Antibody Fv variants against a Bacteroidales phosphopantetheine attachment site

The target is a phosphopantetheine attachment site from Bacteroidales.

Target sequence: MEELKKKLEDILDVETVNDEDVLEEFDYWDSLAILSIISMASESYKKTFKAADIRECKTIGDLCKLILN

Starting Fv, numbered sequentially along each chain: VH: EVQLVESGGGLVQPGGSLRLSCAASGFTSKFNATHWVRQAPGKGLEWVAVIYSRFGKIAYADSVKGRFTISADTSKNTAYLQMNSLRAEDTAVYYCARPKSYGSYRLAYWGQGTLVTVSS VL: DIQMTQSPSSLSASVGDRVTITCRASQDIKRRLAWYQQKPGKAPKLLIYSASSLQSGVPSRFSGSGSGTDFTLTISSLQPEDFATYYCQQNDPYSLTFGQGTKVEIK

Computed backbone of the complex, before any changes:
Amino acid sequence: MEELKKKLEDILDVETVNDEDVLEEFDYWDSLAILSIISMASESYKKTFKAADIRECKTIGDLCKLILN
Amino acid sequence: EVQLVESGGGLVQPGGSLRLSCAASGFTSKFNATHWVRQAPGKGLEWVAVIYSRFGKIAYADSVKGRFTISADTSKNTAYLQMNSLRAEDTAVYYCARPKSYGSYRLAYWGQGTLVTVSS
Amino acid sequence: DIQMTQSPSSLSASVGDRVTITCRASQDIKRRLAWYQQKPGKAPKLLIYSASSLQSGVPSRFSGSGSGTDFTLTISSLQPEDFATYYCQQNDPYSLTFGQGTKVEIK
């Protein structure tokens, strides 16, 4: 969980993320962020996602649950 | 340890071509973006291009569109900048730079630069 | 393209001075701004990202502020190693733009 949040902080270019944070409210929430999350999930967590899977998440907490199972 | 090393700079005539390389080592991810940033003698920094090698996503500054091509070989962890139709204005030190992680736009890692001189 | 205008182009200061450098974007860039330090003959070094976040290993005398179009880099007490050129940079996903730079010199 903590390691995943650090990777998301780097992708979204912020100091910290909290479970309740709304993804679409981040300044850098865009198609490149989504592609970066897909790539990170594949490389670091061996999970394969489509862009639609990531777009269905609303919060950091939702995204973390999806990636970690 | 993280390291970026540029190579391929040199002297070339106007209208000529040159290929720069950026060899990366020590990164935990092979999918980081690679940027090229240049600096003409006595001048400021100018962003040139980016490649996100996993997806082949590429962008160029207007000043080099149509003349420069960025590419990558992920098996060698190396990015390239093919520079064609070179002009005197392209004379600069060329840096490659990478963010720390995926998708980040902050350029935390830089090479030492390679000099390209375009002159008759 | 988003133009970034830095002010001043150069300044002279003494060790211990408070130094302020400003950067103005030609349009609203939210907090999508970074600051870099460059010493002669060296590659740039990242200081500040996302307008106000301090990069790891950067001394706390450096701080950044602003959002939208107007941004400031502050050095609270200038040290001998801080004499350098400073650049702001906006980052749009497919276009990055640097300011023209601010040279900080010893008085």
């Amino acid at each position: 969980m903590e390691e995943l949040k650090k990777k998301l902080e780097d992708i979204l270019d912020v100091e910290t993320v909290n479970d309740e944070d709304v993804l679409e409210e981040f300044d850098y929430w865009d198609s490149l962020a989504i592609l970066s999350i897909i790539s990170m999930a594949s490389e670091s967590y061996k999970k394969t996602f489509k862009a639609a899977d990531i777009r269905e998440c609303k919060t950091i907490g939702d995204l973390c649950k999806l990636i970690l199972n | 340890e993280v390291q970026l090393v540029e190579s391929g700079g040199g002297l070339v005539q106007p209208g000529g071509s040159l290929r720069l390389s950026c060899a990366a080592s020590g990164f935990t991810s092979k999918f980081n973006a690679t940027h090229w940033v240049r600096q003409a003698p006595g001048k400021g920094l100018e962003w040139v291009a980016v490649i996100y090698s996993r997806f082949g996503k590429i962008a160029y500054a207007d000043s080099v569109k149509g003349r420069f091509t960025i590419s990558a070989d992920t098996s060698k962890n190396t990015a390239y900048l093919q520079m064609n139709s070179l002009r005197a204005e392209d004379t600069a030190v060329y840096y490659c730079a990478r963010p720390k992680s995926y998708g980040s736009y902050r350029l935390a890692y830089w090479g030492q630069g390679t000099l390209v001189t375009v002159s008759s | 393209d988003i133009q970034m205008t830095q002010s001043p182009s150069s300044l002279s200061a003494s060790v211990g001075d408070r130094v302020t450098i400003t950067c103005r974007a030609s349009q609203d860039i939210k907090r999508r701004l970074a600051w870099y330090q460059q010493k002669p003959g060296k590659a740039p070094k990242l200081l500040i990202y996302s307008a106000s976040s301090l990069q790891s290993g950067v001394p706390s005398r450096f701080s950044g502020s602003g959002s939208g179009t107007d941004f400031t880099l502050t050095i609270s007490s200038l040290q001998p190693e801080d004499f350098a050129t400073y650049y702001c940079q906006q980052n749009d996903p497919y276009s990055l733009t640097f300011g023209q730079g601010t040279k900080v010199e010893i008085k």

All structures and binding effects described here are predicted by computation, not measured.

The first mutant changes heavy lysine 30 to serine and ranks level with the starting design, which remains the baseline. The backbone of heavy Lys30 hydrogen-bonds to target Glu43, whereas the serine only grazes that residue. This bond in CDR-H1 appears to contribute little.

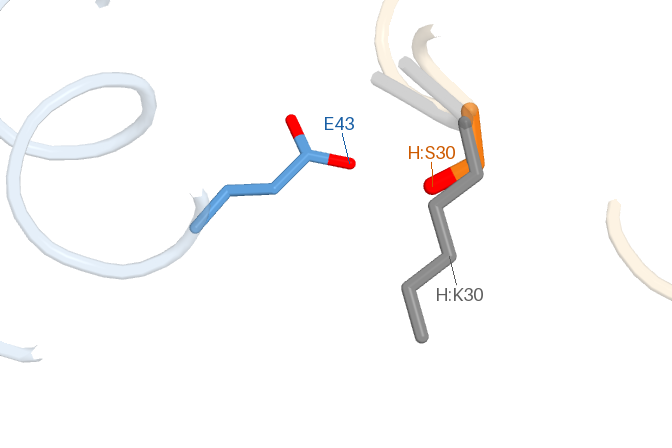
Heavy lysine 30 to serine beside target Glu43, with the old side chain gray, the new one orange and target residues blue. The close-ups each come from a single predicted structure, whose polar contacts are dashed; some don't hold up in repeat predictions, and the text doesn't count them.

Replacing heavy serine 104 with asparagine is computed to be favorable, and this mutant becomes the baseline. In CDR-H3, the serine makes only glancing contact with target Asp10, Ile11 and Asp13. The asparagine rests against target Leu32 and hydrogen-bonds to Ser36, so its longer polar side chain probably helps by reaching the target helix.

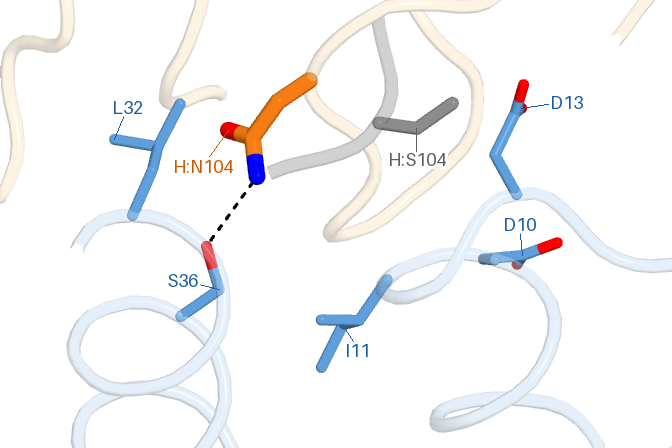
Heavy serine 104 to asparagine, with target Asp10, Ile11, Asp13, Leu32 and Ser36.

Heavy tyrosine 52 to lysine ranks far lower and is discarded. The CDR-H2 tyrosine lies against target Leu32, but the mutant cannot be placed reliably on the target. A flexible, charged side chain is plausibly a poor substitute for a ring covering a leucine.

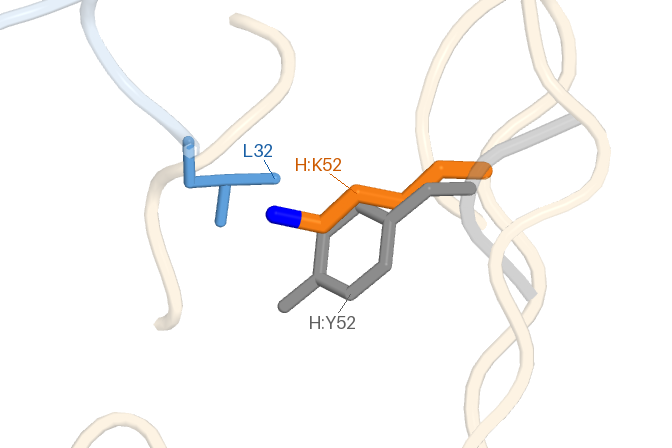
Heavy tyrosine 52 to lysine near target Leu32, superposed on the baseline pose.

A mutant pairing heavy lysine 100 to asparagine with heavy tyrosine 105 to tryptophan underperforms in silico and is not kept. Heavy position 100 only brushes target Asp10 with either residue. The tryptophan preserves the packing against target Tyr28 and Leu32 but lacks the tyrosine's hydrogen bond to Asp30. That loss may matter, although neither CDR-H3 replacement is tested alone.

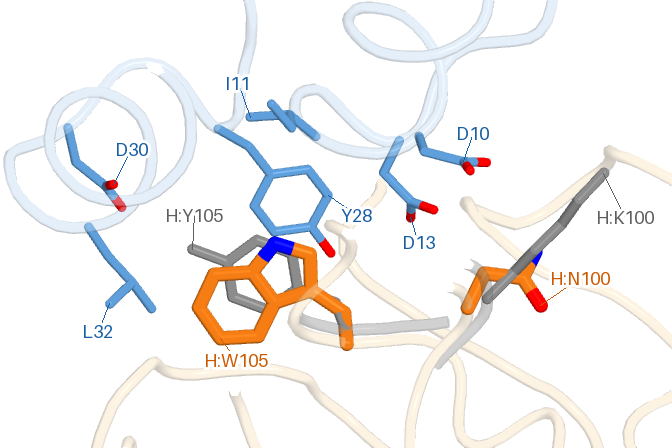
Heavy tyrosine 105 to tryptophan and lysine 100 to asparagine, with target Asp10, Tyr28, Asp30 and Leu32.

Heavy tyrosine 105 to arginine, on its own, is expected to reduce affinity, so the baseline stands. Arginine still lies against target Tyr28 and Leu32 and converts the hydrogen bond with Asp30 into a salt bridge. The charges are complementary, and the contacts do not explain the decline.

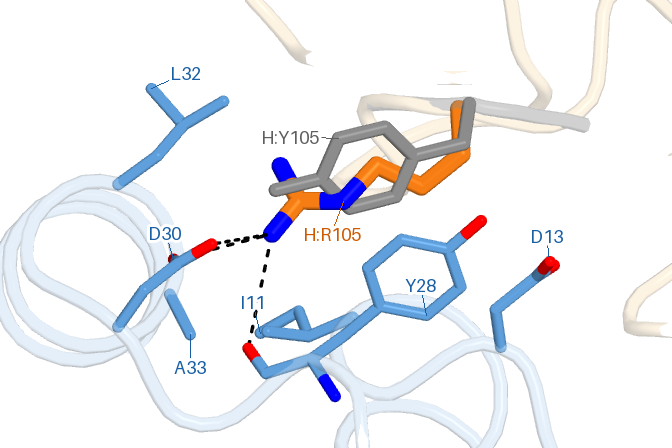
Heavy tyrosine 105 to arginine, with target Tyr28, Asp30 and Leu32.

Combining heavy tyrosine 102 to leucine, asparagine 104 to serine and tyrosine 105 to arginine ranks lower and is set aside. Heavy Tyr102 covers target Lys7, Ile11 and Met40 and hydrogen-bonds to Glu43 and Ser44, while the leucine merely skims Ser36. Heavy Ser104 leaves target Leu32 and Ser36 to bond with Asp13, and heavy Arg105 again pairs with Asp30. Light Ser50 and Ser53 also lose hydrogen bonds to target Asp13 and Glu15, respectively, so the cost may be spread across both chains.

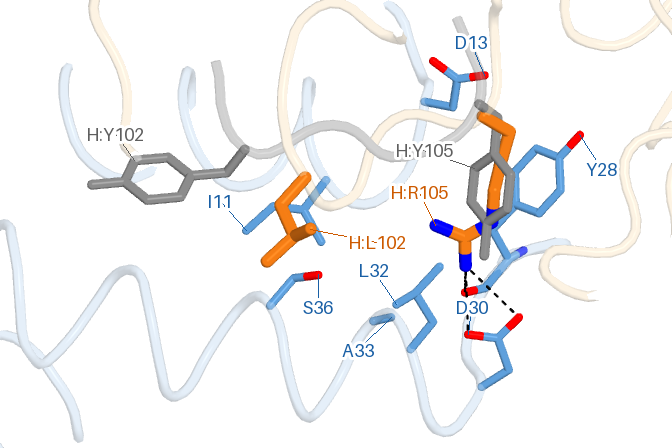
Heavy tyrosine 105 to arginine and tyrosine 102 to leucine, with target Tyr28, Asp30, Leu32 and Ser36.

Heavy phenylalanine 55 to lysine, heavy tyrosine 105 to serine and light arginine 32 to glycine are together computed to be strongly unfavorable and are dropped. No dependable binding mode emerges. In the baseline, heavy Phe55 covers target Leu32, Leu35, Ser36 and Ser39, while heavy Tyr105 and light Arg32 both contact Tyr28. Removing this much packing at once probably leaves too little to anchor the Fv.

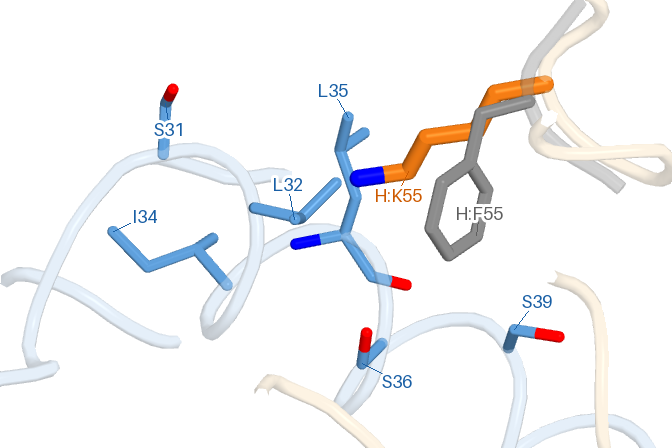
Heavy phenylalanine 55 to lysine, superposed on the baseline pose, with target Leu32, Leu35, Ser36 and Ser39.

The mutant carrying heavy phenylalanine 31 to asparagine and light tyrosine 49 to tryptophan outperforms the baseline in silico and replaces it. Heavy Phe31 has no persistent target contact in the baseline, and the asparagine only brushes target Ser39. At light framework position 49, the larger ring extends the packing from target Asp13 and Val14 to Glu15. This broader coverage could explain the gain, though the replacements are not separated. Light Ser50 meanwhile loses a hydrogen bond to target Asp13, and light Asn91 its packing against Tyr28.

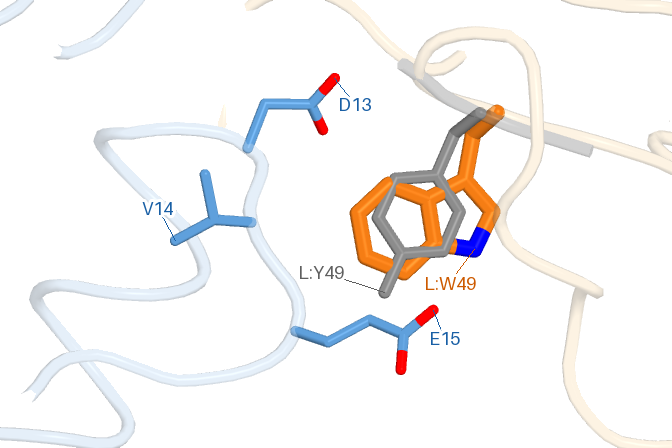
Light tyrosine 49 to tryptophan, with target Asp13, Val14 and Glu15.

Heavy arginine 54 to methionine, heavy tyrosine 102 to proline and light arginine 31 to glycine together rank much lower, leaving the baseline unchanged. The methionine gives up the hydrogen bond to target Ser39, and the proline trades the tyrosine's broad contacts for faint ones with target Leu32 and Ser36. Light Gly31 gains a backbone hydrogen bond to target Asp27, which the arginine only grazes. CDR-H3 also finds new contacts with target Asp10 and Ser36, but heavy Phe55 and Asn104 lose theirs with Ser36, suggesting a rearrangement that fails to compensate for the missing ring.

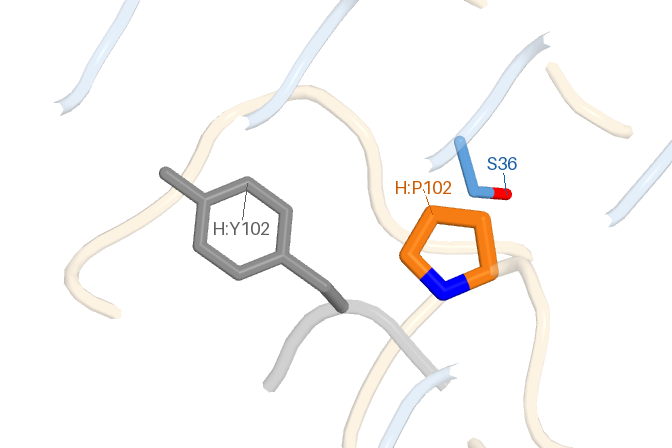
Heavy tyrosine 102 to proline near target Ser36, with the baseline superposed on the mutant pose.

Light arginine 32 to glutamine is computed to be unfavorable and is not retained. Both CDR-L1 residues hydrogen-bond to the backbone of target Asp27 and lie against Tyr28, so the contacts offer no explanation. Positive charge may simply suit this acidic loop better.

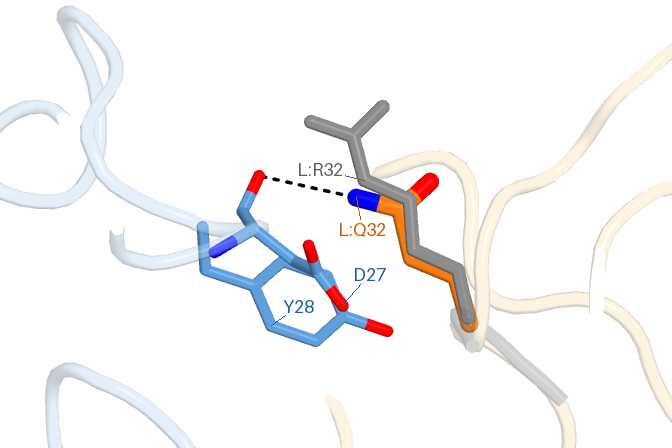
Light arginine 32 to glutamine, with target Asp27 and Tyr28.

Heavy lysine 57 to isoleucine, tyrosine 102 to phenylalanine and tyrosine 105 to arginine are jointly expected to enhance affinity, and all three enter the baseline. Heavy Ile57 lightly touches target Leu35, where the lysine has no lasting contact. Heavy Phe102, lacking the hydroxyl, leaves target Glu43 and Ser44 and the neighboring packing site to settle against Ser36 and Ser39. Heavy Arg105 keeps the packing on target Tyr28 and Leu32 and adds a salt bridge to Asp30, with which the tyrosine no longer bonds in the preceding baseline. Heavy Asn104 switches from target Ser36 to Asp13 and the Asp10 backbone, and light Ser50 regains its bond to Asp13. Since heavy Arg105 alone ranks lower in an earlier background, its value probably depends on its surroundings.

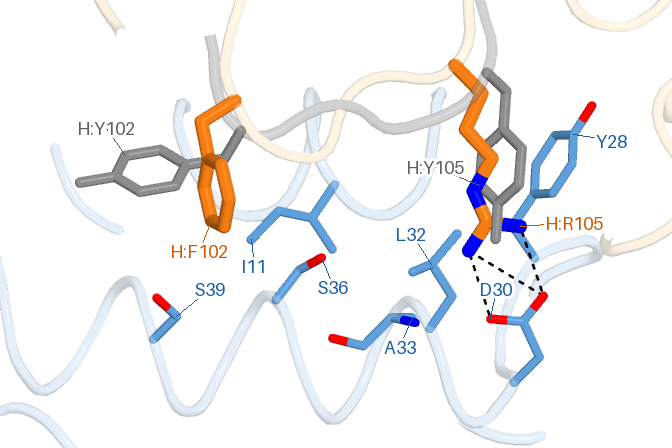
Heavy tyrosine 105 to arginine and tyrosine 102 to phenylalanine, with target Tyr28, Asp30, Leu32, Ser36 and Ser39.

With heavy arginine 105 to leucine, light arginine 32 to tyrosine and light tyrosine 94 to isoleucine, the mutant underperforms sharply in silico and is discarded. Its position on the target is uncertain. The baseline arginines engage target Asp30 and Asp27 and both contact Tyr28, whereas light Tyr94 only skims Ser31 and Leu32. Removing both positive charges from this acidic loop is a plausible cause.

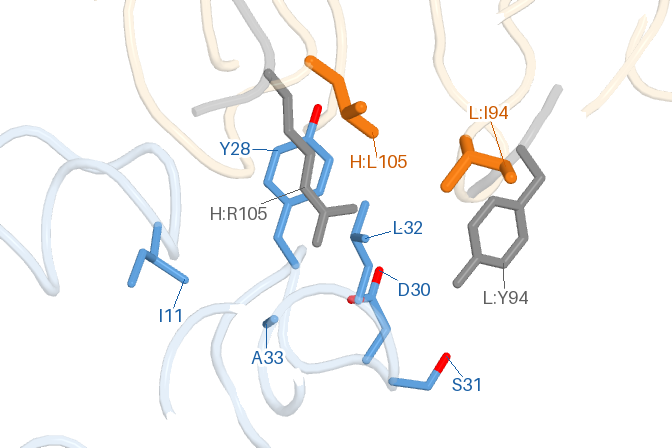
Heavy arginine 105 to leucine and light tyrosine 94 to isoleucine, superposed on the baseline pose, with target Tyr28, Asp30, Ser31 and Leu32.

Heavy serine 101 to glutamine, heavy phenylalanine 102 to leucine and light tyrosine 94 to aspartate rank far lower as a set and are not adopted. The glutamine trades a hydrogen bond to target Asp10 for packing there and a bond to the Lys7 backbone. The leucine only grazes target Ser36 and Ser39, where the ring packs, and light Asp94 adds negative charge without a stable contact. Heavy Arg54 also loses its salt bridge to target Glu43, and light Ser50 a bond to Asp13. Poorer packing may contribute, but no single replacement can be blamed.

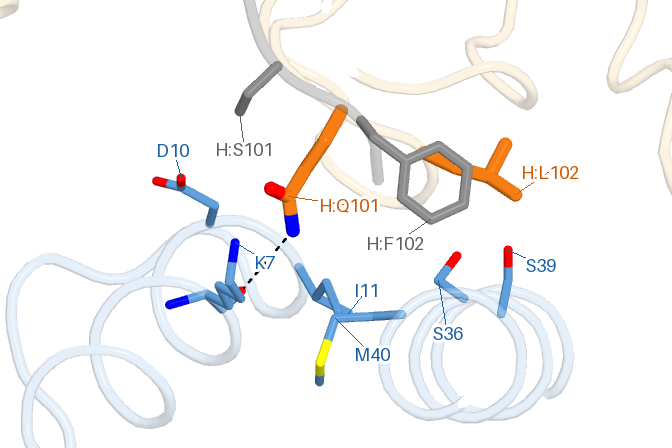
Heavy phenylalanine 102 to leucine and serine 101 to glutamine, with target Lys7, Asp10, Ser36 and Ser39.

Light arginine 32 to glutamine with light asparagine 91 to lysine is expected to reduce affinity, and the baseline holds. The glutamine keeps the bond to the target Asp27 backbone and the contact with Tyr28 but stops packing against Asp27. In CDR-L3, the asparagine both hydrogen-bonds to and packs against target Tyr28, which the lysine scarcely contacts. A new backbone bond from light Arg31 to target Asp27 apparently does not offset these losses.

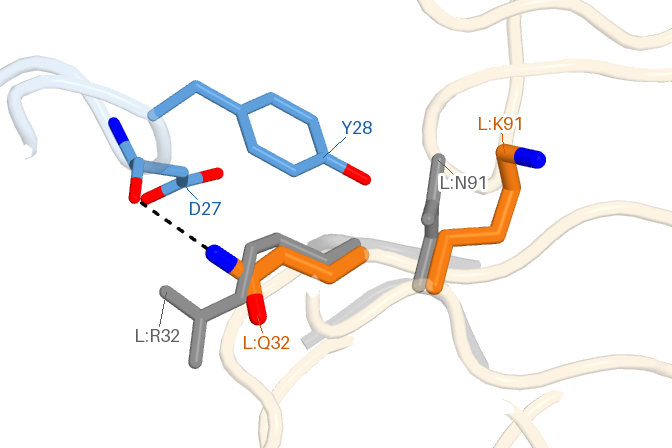
Light arginine 32 to glutamine and asparagine 91 to lysine, with target Asp27 and Tyr28.

Light arginine 32 to glutamine with light leucine 96 to tyrosine is computed to be highly unfavorable and is dropped. The glutamine leaves target Asp27 and hydrogen-bonds to Tyr28 instead, while neither residue at light position 96 steadily contacts the target. Heavy Arg54, Asn104 and Arg105 lose contacts with target Glu43, Asp13 and Leu32, respectively. The bulkier tyrosine may disturb the neighboring heavy chain, although it is not tested alone.

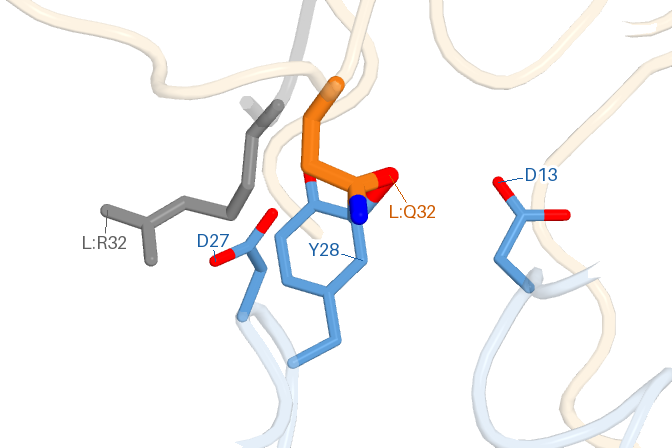
Light arginine 32 to glutamine, with target Asp13, Asp27 and Tyr28.

The best design overall carries heavy Asn31, Ile57, Phe102, Asn104 and Arg105 and light Trp49. It ranks far higher than the starting Fv, and its interface is predicted with confidence.

Final sequence: VH: EVQLVESGGGLVQPGGSLRLSCAASGFTSKNNATHWVRQAPGKGLEWVAVIYSRFGIIAYADSVKGRFTISADTSKNTAYLQMNSLRAEDTAVYYCARPKSFGNRRLAYWGQGTLVTVSS VL: DIQMTQSPSSLSASVGDRVTITCRASQDIKRRLAWYQQKPGKAPKLLIWSASSLQSGVPSRFSGSGSGTDFTLTISSLQPEDFATYYCQQNDPYSLTFGQGTKVEIK

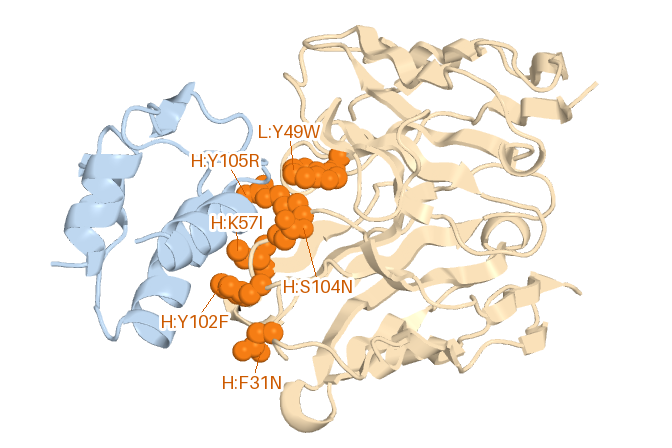
The final complex, with the target pale blue, the binder pale orange and side chains that differ from the start as orange spheres.

On the target helix running through Leu32, Leu35, Ser36 and Ser39, the predictions favor aromatic rings at heavy positions 52, 55 and 102. Around the acidic patches they favor arginine: heavy Arg54 for target Glu43, heavy Arg106 for Asp10 and Asp13, and light Arg31 and Arg32 for Asp27. Heavy Arg105 pairs with target Asp30 but is favored only alongside the accompanying replacements. Compact polar residues supply hydrogen bonds, from heavy Ser101 and Asn104 to the target's Asp10 and Asp13, from light Ser50 and Ser53 to Asp13 and Glu15, and from light Asn91 to Tyr28. Light Trp49 offers a broad ring to the target loop from Asp13 to Glu15.

The clearest replacements to avoid, by these predictions, are lysine at heavy 52 and glutamine at light 32. Leucine or proline at heavy 102, and serine or leucine at heavy 105, also appear disfavored, though that evidence comes only from combined mutants.